The starting design is a 93-residue minibinder that lies against a GIN domain-containing protein from Aeromonas veronii.

Target sequence: VERQQVLGDGVTRVLAGVPATLHLVAGEPRGILIKGQENLLPYLELTESGDKLEIEVKEGYRLDPTEPLELTITLPVLNELALAGTGNGDLSGFKGDELVLSVAGTGDIVASQLEV

Starting design: GTILVEQTFRARLFDSDDPETATEIERGEETQKLELDLDKDVEVTPIYNFGEDDSASATLTINEDKGILIKSNSLTGKSRVEIENQVIIRSKN

Modelled complex:
Amino acid sequence: VERQQVLGDGVTRVLAGVPATLHLVAGEPRGILIKGQENLLPYLELTESGDKLEIEVKEGYRLDPTEPLELTITLPVLNELALAGTGNGDLSGFKGDELVLSVAGTGDIVASQLEV
Amino acid sequence: GTILVEQTFRARLFDSDDPETATEIERGEETQKLELDLDKDVEVTPIYNFGEDDSASATLTINEDKGILIKSNSLTGKSRVEIENQVIIRSKN
Repeated sequence: VERQQVLGDGVTRVLAGVPATLHLVAGEPRGILIKGQENLLPYLELTESGDKLEIEVKEGYRLDPTEPLELTITLPVLNELALAGTGNGDLSGFKGDELVLSVAGTGDIVASQLEV
Repeated sequence: GTILVEQTFRARLFDSDDPETATEIERGEETQKLELDLDKDVEVTPIYNFGEDDSASATLTINEDKGILIKSNSLTGKSRVEIENQVIIRSKN
């Protein structure tokens, strides 16, 4: 199933601790598209704080997807992507003076078409 | 184009898999500062070894077809290794 959510205007940092693949796309309109197993989506918690979006598993639960859990996040500027646990991310098309990429745990981040 | 990259690789060895009871017994950290060309293939893989059985590694790869890839991996016996690979990318301009 798919679920669309609004992304706040000031978000430039995305931190995710979910067993998912995140696709970050430079552009507009800003937003979050969540694709995954219907029974897992209620346990994803997305919290915005200042310029930060955090994506976590509801406390006390563990997700074990049997189909891909994917989040597509569109935003005009990205300054940081951090992944914790087991997950992967790809990003393309972002410009800026500084970009921080972090993986805590196991996973890959692929960044393409960066403007430096 | 040319980018400035600061890679900080951190690894922590714990004495068990149980996060509630595990005690950190060793840690390693390595920071590299690099000036790299996005048009050229480069691969950098720092490795931190905890004796014979446990290790952690991080890879920074620049590939003209794929862009920038960062990876983190760990190998553990009965211990637990936590790994963080942080890469800060700055434009030269």

Binder strand 5 (around positions 68 to 72) forms backbone hydrogen bonds with target G107, I109 and A111. Strand 6 (around 83 to 91) does likewise with target G105, V103, L101, L99 and D97. Throughout, residues numbered 94 or higher belong to the target, and the rest to the binder. All structures and binding changes here come from computation, with nothing measured. Each round mutates the parent sequence, the best design so far, and is compared with it.

## Round 1

Q: What do I68V, V87I, R90H and S91I do together?

A: They are predicted to be harmless, and the parent stays. Positions 68, 87 and 91 keep their backbone bonds, and I91 adds contact with E115. However, H90 lacks arginine's salt bridge to E98, and S72 loses its hydrogen bond to G105. Gains and losses may cancel.

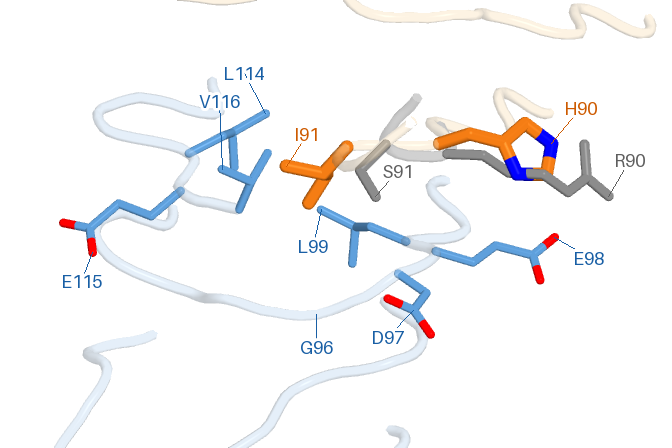
S91I and R90H near D97, E98, E115 and V116, with old side chains gray, new ones orange and target residues blue. These views use one predicted model apiece and draw its polar contacts as dashes; the text goes by what most predictions agree on, which may be fewer bonds.

## Round 2

Q: How does the set I3F, L69M, I70L and I83Y fare?

A: It scores level with the parent and is set aside. F3 leans more firmly on V116, M69 trades D108 for V110, and L70 touches I109 as well as L101. Y83 reaches T106 but gives up the backbone pairing with G105, though it still hydrogen-bonds to that residue.

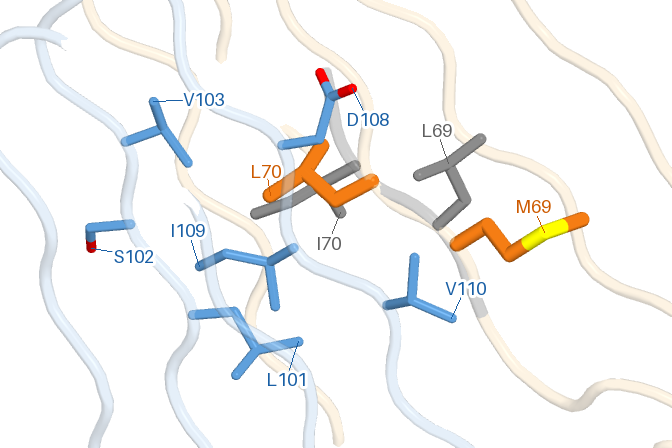
I70L and L69M near L101, D108, I109 and V110.

## Round 3

Q: What about L69V alone?

A: Predicted binding is essentially unchanged, so L69 remains. Valine rests against V110 where leucine meets D108, suggesting that this position has some latitude.

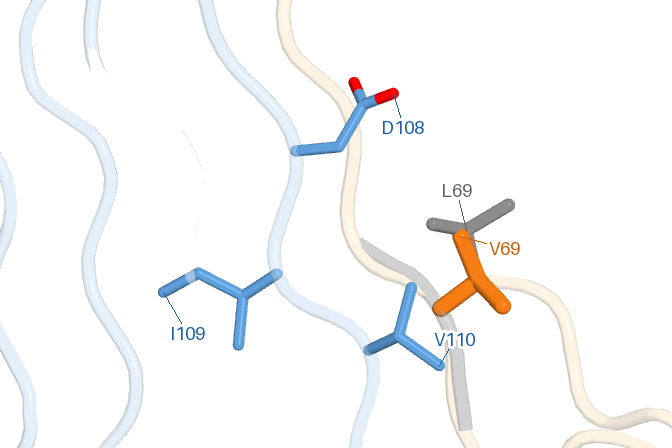
L69V beside D108, I109 and V110.

## Round 4

Q: What follows from G1Q, I68R, I88P and R90F?

A: The variant comes out far behind in the prediction, with no reliable placement on the target, and is dropped. Proline at 88, where isoleucine lies over E98 and V100, could distort the strand. F90 cannot form the salt bridge to E98, and R68 puts a charge at a nonpolar position. No single culprit is isolated.

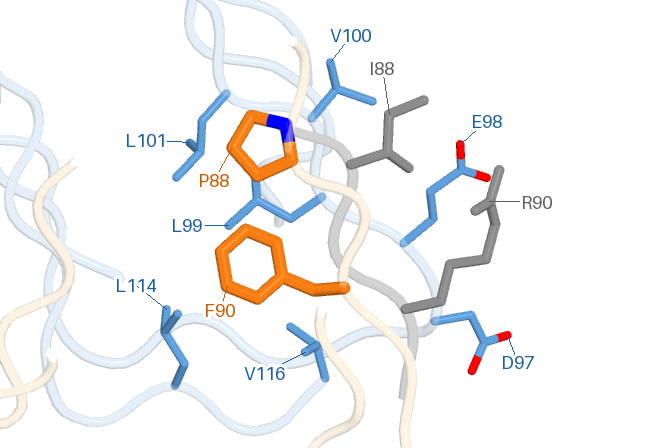
R90F and I88P near E98, L99 and V100.

## Round 5

Q: What happens with S91W?

A: It is predicted to boost binding and joins the parent sequence. Serine, at the end of strand 6, touches V116. Tryptophan keeps the backbone bond to D97 and spreads across D97, E98, L99 and L114. Its broad ring probably covers nonpolar surface that serine cannot reach.

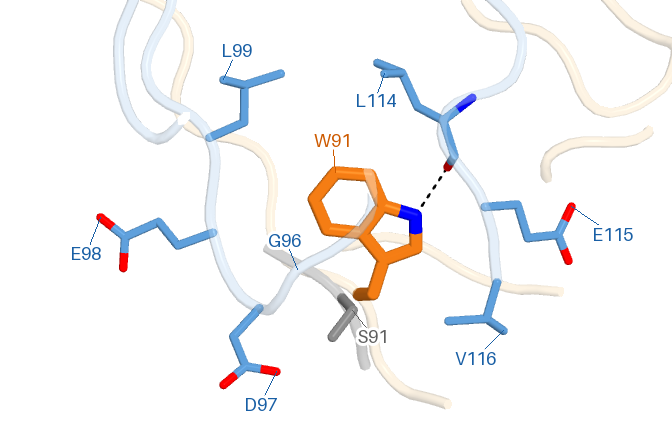
S91W near D97, E98, L99 and L114.

## Round 6

Q: Does L38Y change anything?

A: The prediction barely moves, and leucine stays. In this parent, loop residue L38 has no consistent contact with the target, and tyrosine only grazes L114.

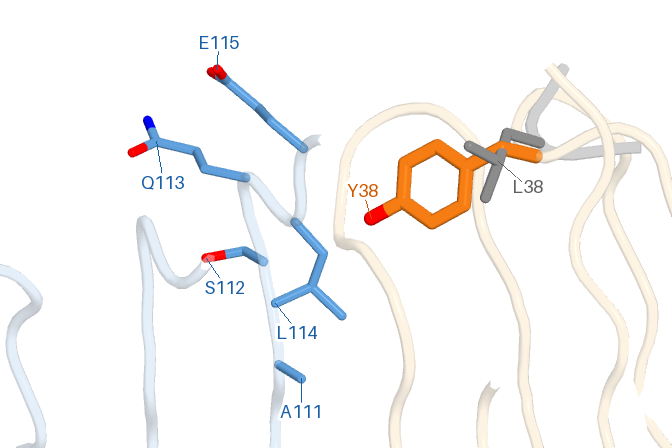
L38Y near Q113, L114 and E115.

## Round 7

Q: And L38Q?

A: It is predicted to be harmless but is not adopted. Glutamine brushes L114 and V116, while W91 gains a hydrogen bond to the E115 backbone. Position 38 seems too peripheral in this parent to matter much.

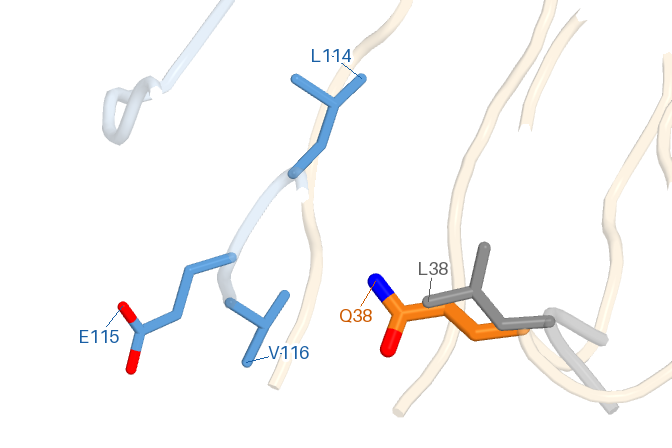
L38Q near L114, E115 and V116.

## Round 8

Q: What is the effect of I68L?

A: The mutant scores above the parent and replaces it. Position 68 keeps its backbone bond to A111, and the differences appear elsewhere: L38 settles against L114 and E115, G1 hydrogen-bonds to E115, and W91 loses its backbone bond to D97. Leucine's shape may let this end of the binder sit more snugly.

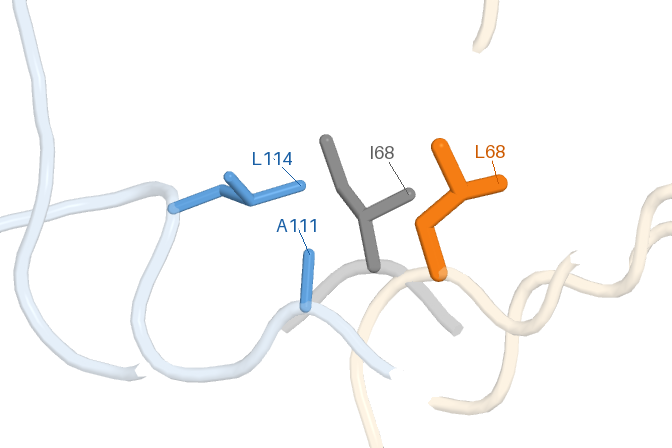
I68L beside A111 and L114.

## Round 9

Q: How do K66E, L68M, L69Y and I88L perform?

A: Together they are predicted to diminish binding, so none is kept. M68 reaches L114, Y69 moves from D108 to V110, and W91 regains its bond to D97. But L88 holds only loosely to E98 and V100, and the target contacts of G1 and L38 vanish. E66, which only skims S112, also adds negative charge near acidic E115. Any of these could contribute.

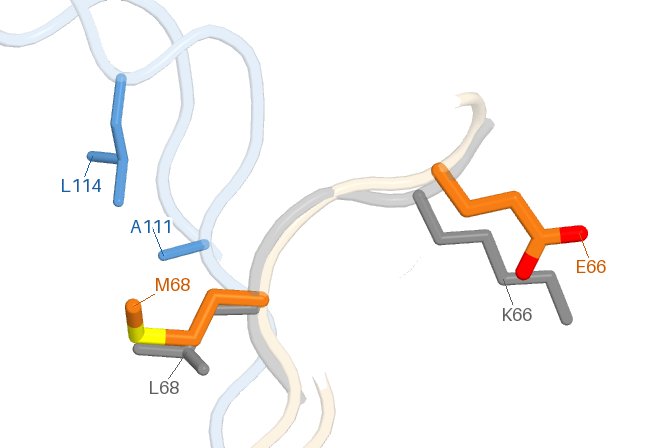
L68M and K66E near A111 and L114.

## Round 10

Q: What comes of A56G, K71F, Q86F and W91L?

A: This is expected to be a weaker binder, and the parent stands. G56 stays away from the target, and F86 adds S102 to its V100 contact. L91 bonds to the D97 backbone but loses tryptophan's broad coverage of F94 through L99. The binder also shifts: F71 leaves D108 to pair with I109, and L69 pairs with A111, as though strand 5 slips by a residue. Both the lost ring and the slip are plausible causes.

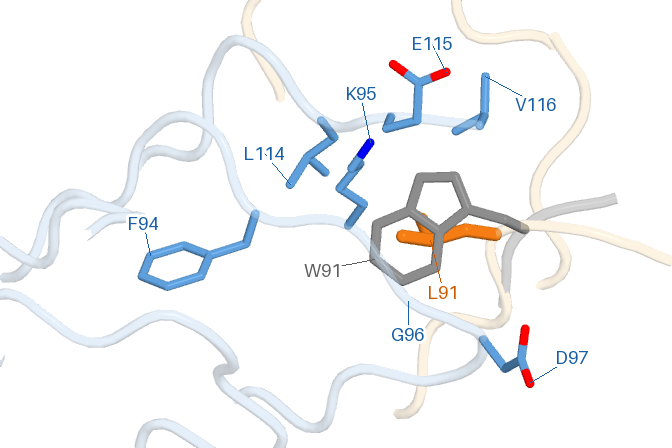
W91L near F94, K95, G96, D97 and L114.

## Round 11

Q: What if L38Y is combined with I70E?

A: The pair scores far below the parent and is discarded. I70 nestles against hydrophobic L101 and I109 and pairs with the I109 backbone, whereas E70 abandons both for V110. The A111 bond passes from L68 to L69, and Y38 moves from L114 and E115 to V116. Burying a charge is costly, so I70E is the likelier cause, although L38Y has been tested alone only in an earlier parent.

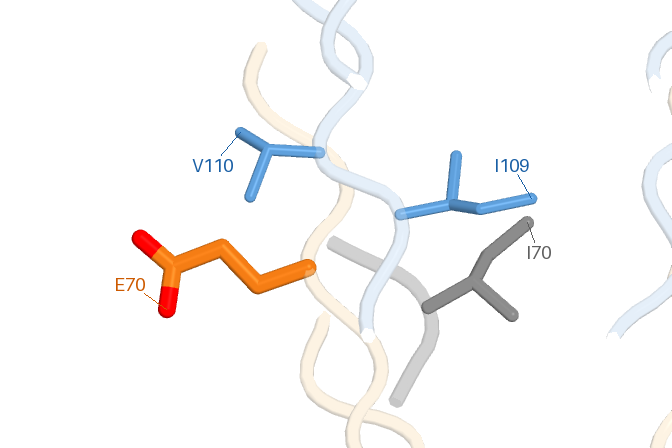
I70E near I109 and V110, with the old binder laid onto the new pose.

## Round 12

Q: Where do K33F, P46V, V81I and V87L leave the design?

A: They come out ahead in the prediction, and all are carried forward. Only position 87 engages the target, keeping its backbone bond to L101. Elsewhere, L68 now touches L114 and Q86 touches S102. The strand mutations might firm up the binder's own sheet, since valine suits strands better than proline, but no individual mutation can take the credit.

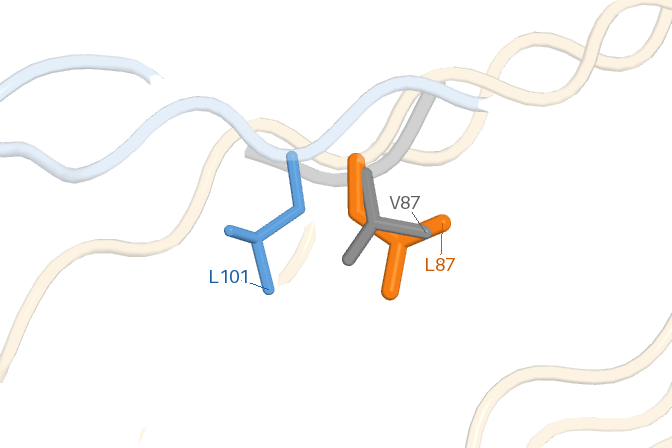
V87L beside L101.

## Round 13

Q: What do D41P and L75I bring?

A: The pair is predicted to be helpful and enters the parent sequence. Neither position has a lasting target contact before or after, so the contacts do not explain the result. Proline might stiffen its loop, and isoleucine might suit strand 5.

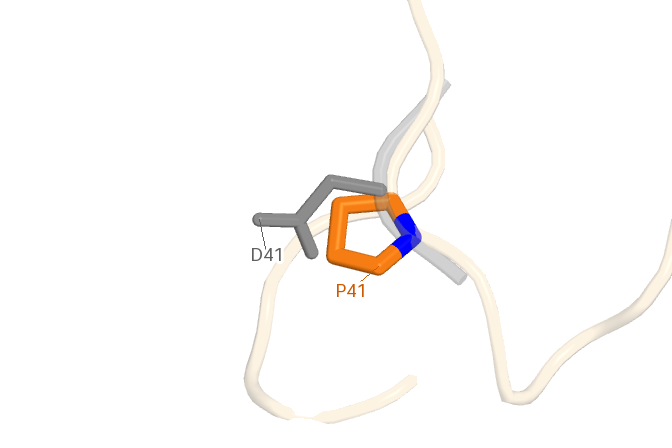
D41P, with no target residue close enough to be drawn.

## Round 14

Q: How does L68T compare?

A: It is predicted to be very harmful, leaving no dependable binding pose, and L68 is retained. Leucine pairs with A111 and lies against L114. Threonine branches like the isoleucine and valine tolerated here earlier, so its polar hydroxyl is the more likely problem beside this hydrophobic residue.

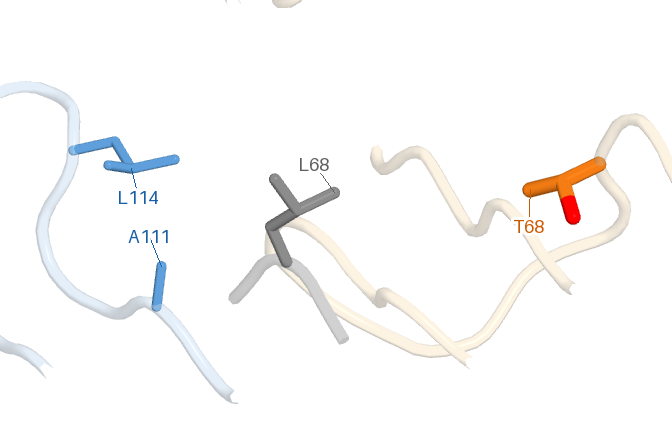
L68T near A111 and L114, with the variant laid onto the earlier design's pose.

## Round 15

Q: What does I89P do?

A: It falls far behind in the prediction and is rejected, as the model finds no convincing pose. I89 pairs with the L99 backbone and presses against L99 and L101. Proline has no backbone NH to donate and fits strands poorly, so it probably disrupts both pairing and packing.

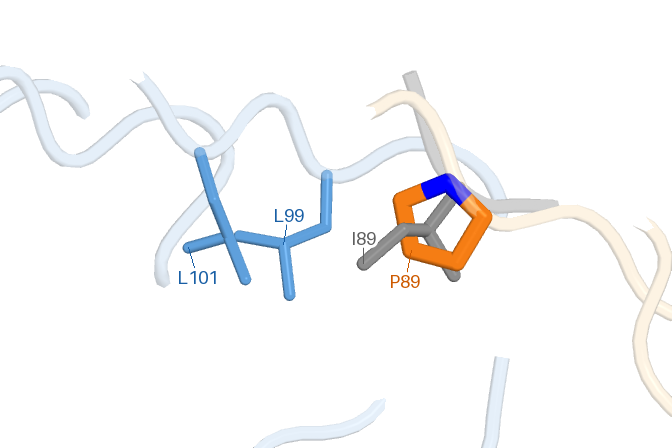
I89P beside L99 and L101.

## Round 16

Q: What is the result of L38F?

A: The mutant scores below the parent, which is kept. Phenylalanine touches L114 and E115 just as leucine does, but G1 loses its bond to E115, L68 leaves L114, and I88 leaves V100. Earlier substitutions here make little difference while the loop is off the target. Now that it is in contact, a bulky ring may push its neighbors out of place.

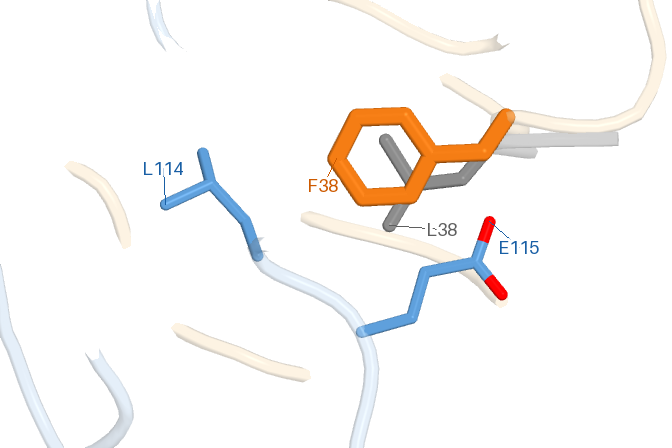
L38F beside L114 and E115.

## What the target wants

The best design is the one from round 13, carrying K33F, D41P, P46V, I68L, L75I, V81I, V87L and S91W. It scores far above the starting design, and its interface is modelled with confidence.

Final design: GTILVEQTFRARLFDSDDPETATEIERGEETQFLELDLDKPVEVTVIYNFGEDDSASATLTINEDKGLLIKSNSITGKSRIEIENQLIIRWKN

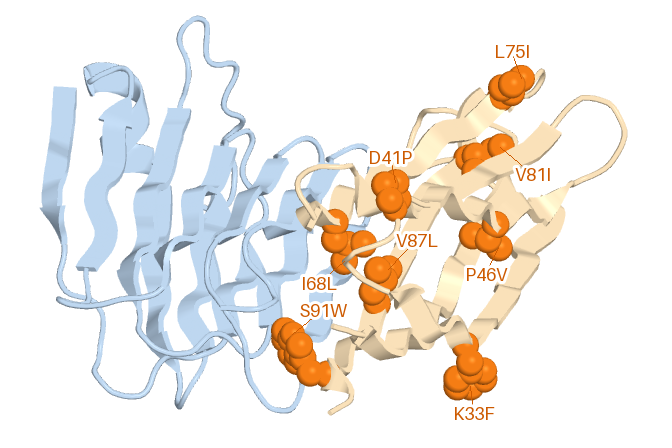
The whole final complex, with the target pale blue, the binder pale orange and side chains that differ from the start as orange spheres.

The predictions favor a binder that pairs with both exposed target strands, through positions 68 and 70 on one side and 83, 85, 87 and 89 on the other. They favor aliphatic side chains along these strands: leucine at 68 against L114, isoleucine at 70 against L101 and I109, and isoleucine at 89 against L99 and L101. At 91 they favor the large ring of tryptophan, covering F94 through L99 and L114. Once the nearby loop meets L114 and E115, leucine is preferred to phenylalanine at 38.

Positive residues complement the target's acidic ones, with K66 meeting E115, K71 meeting D108 and R90 meeting E98, although none is tested alone. Position 69 appears more forgiving, and mutations away from the interface can also help. The predictions argue against proline within the pairing strands, polar or charged side chains at 68 and 70, and changes that pull strand 5 out of register.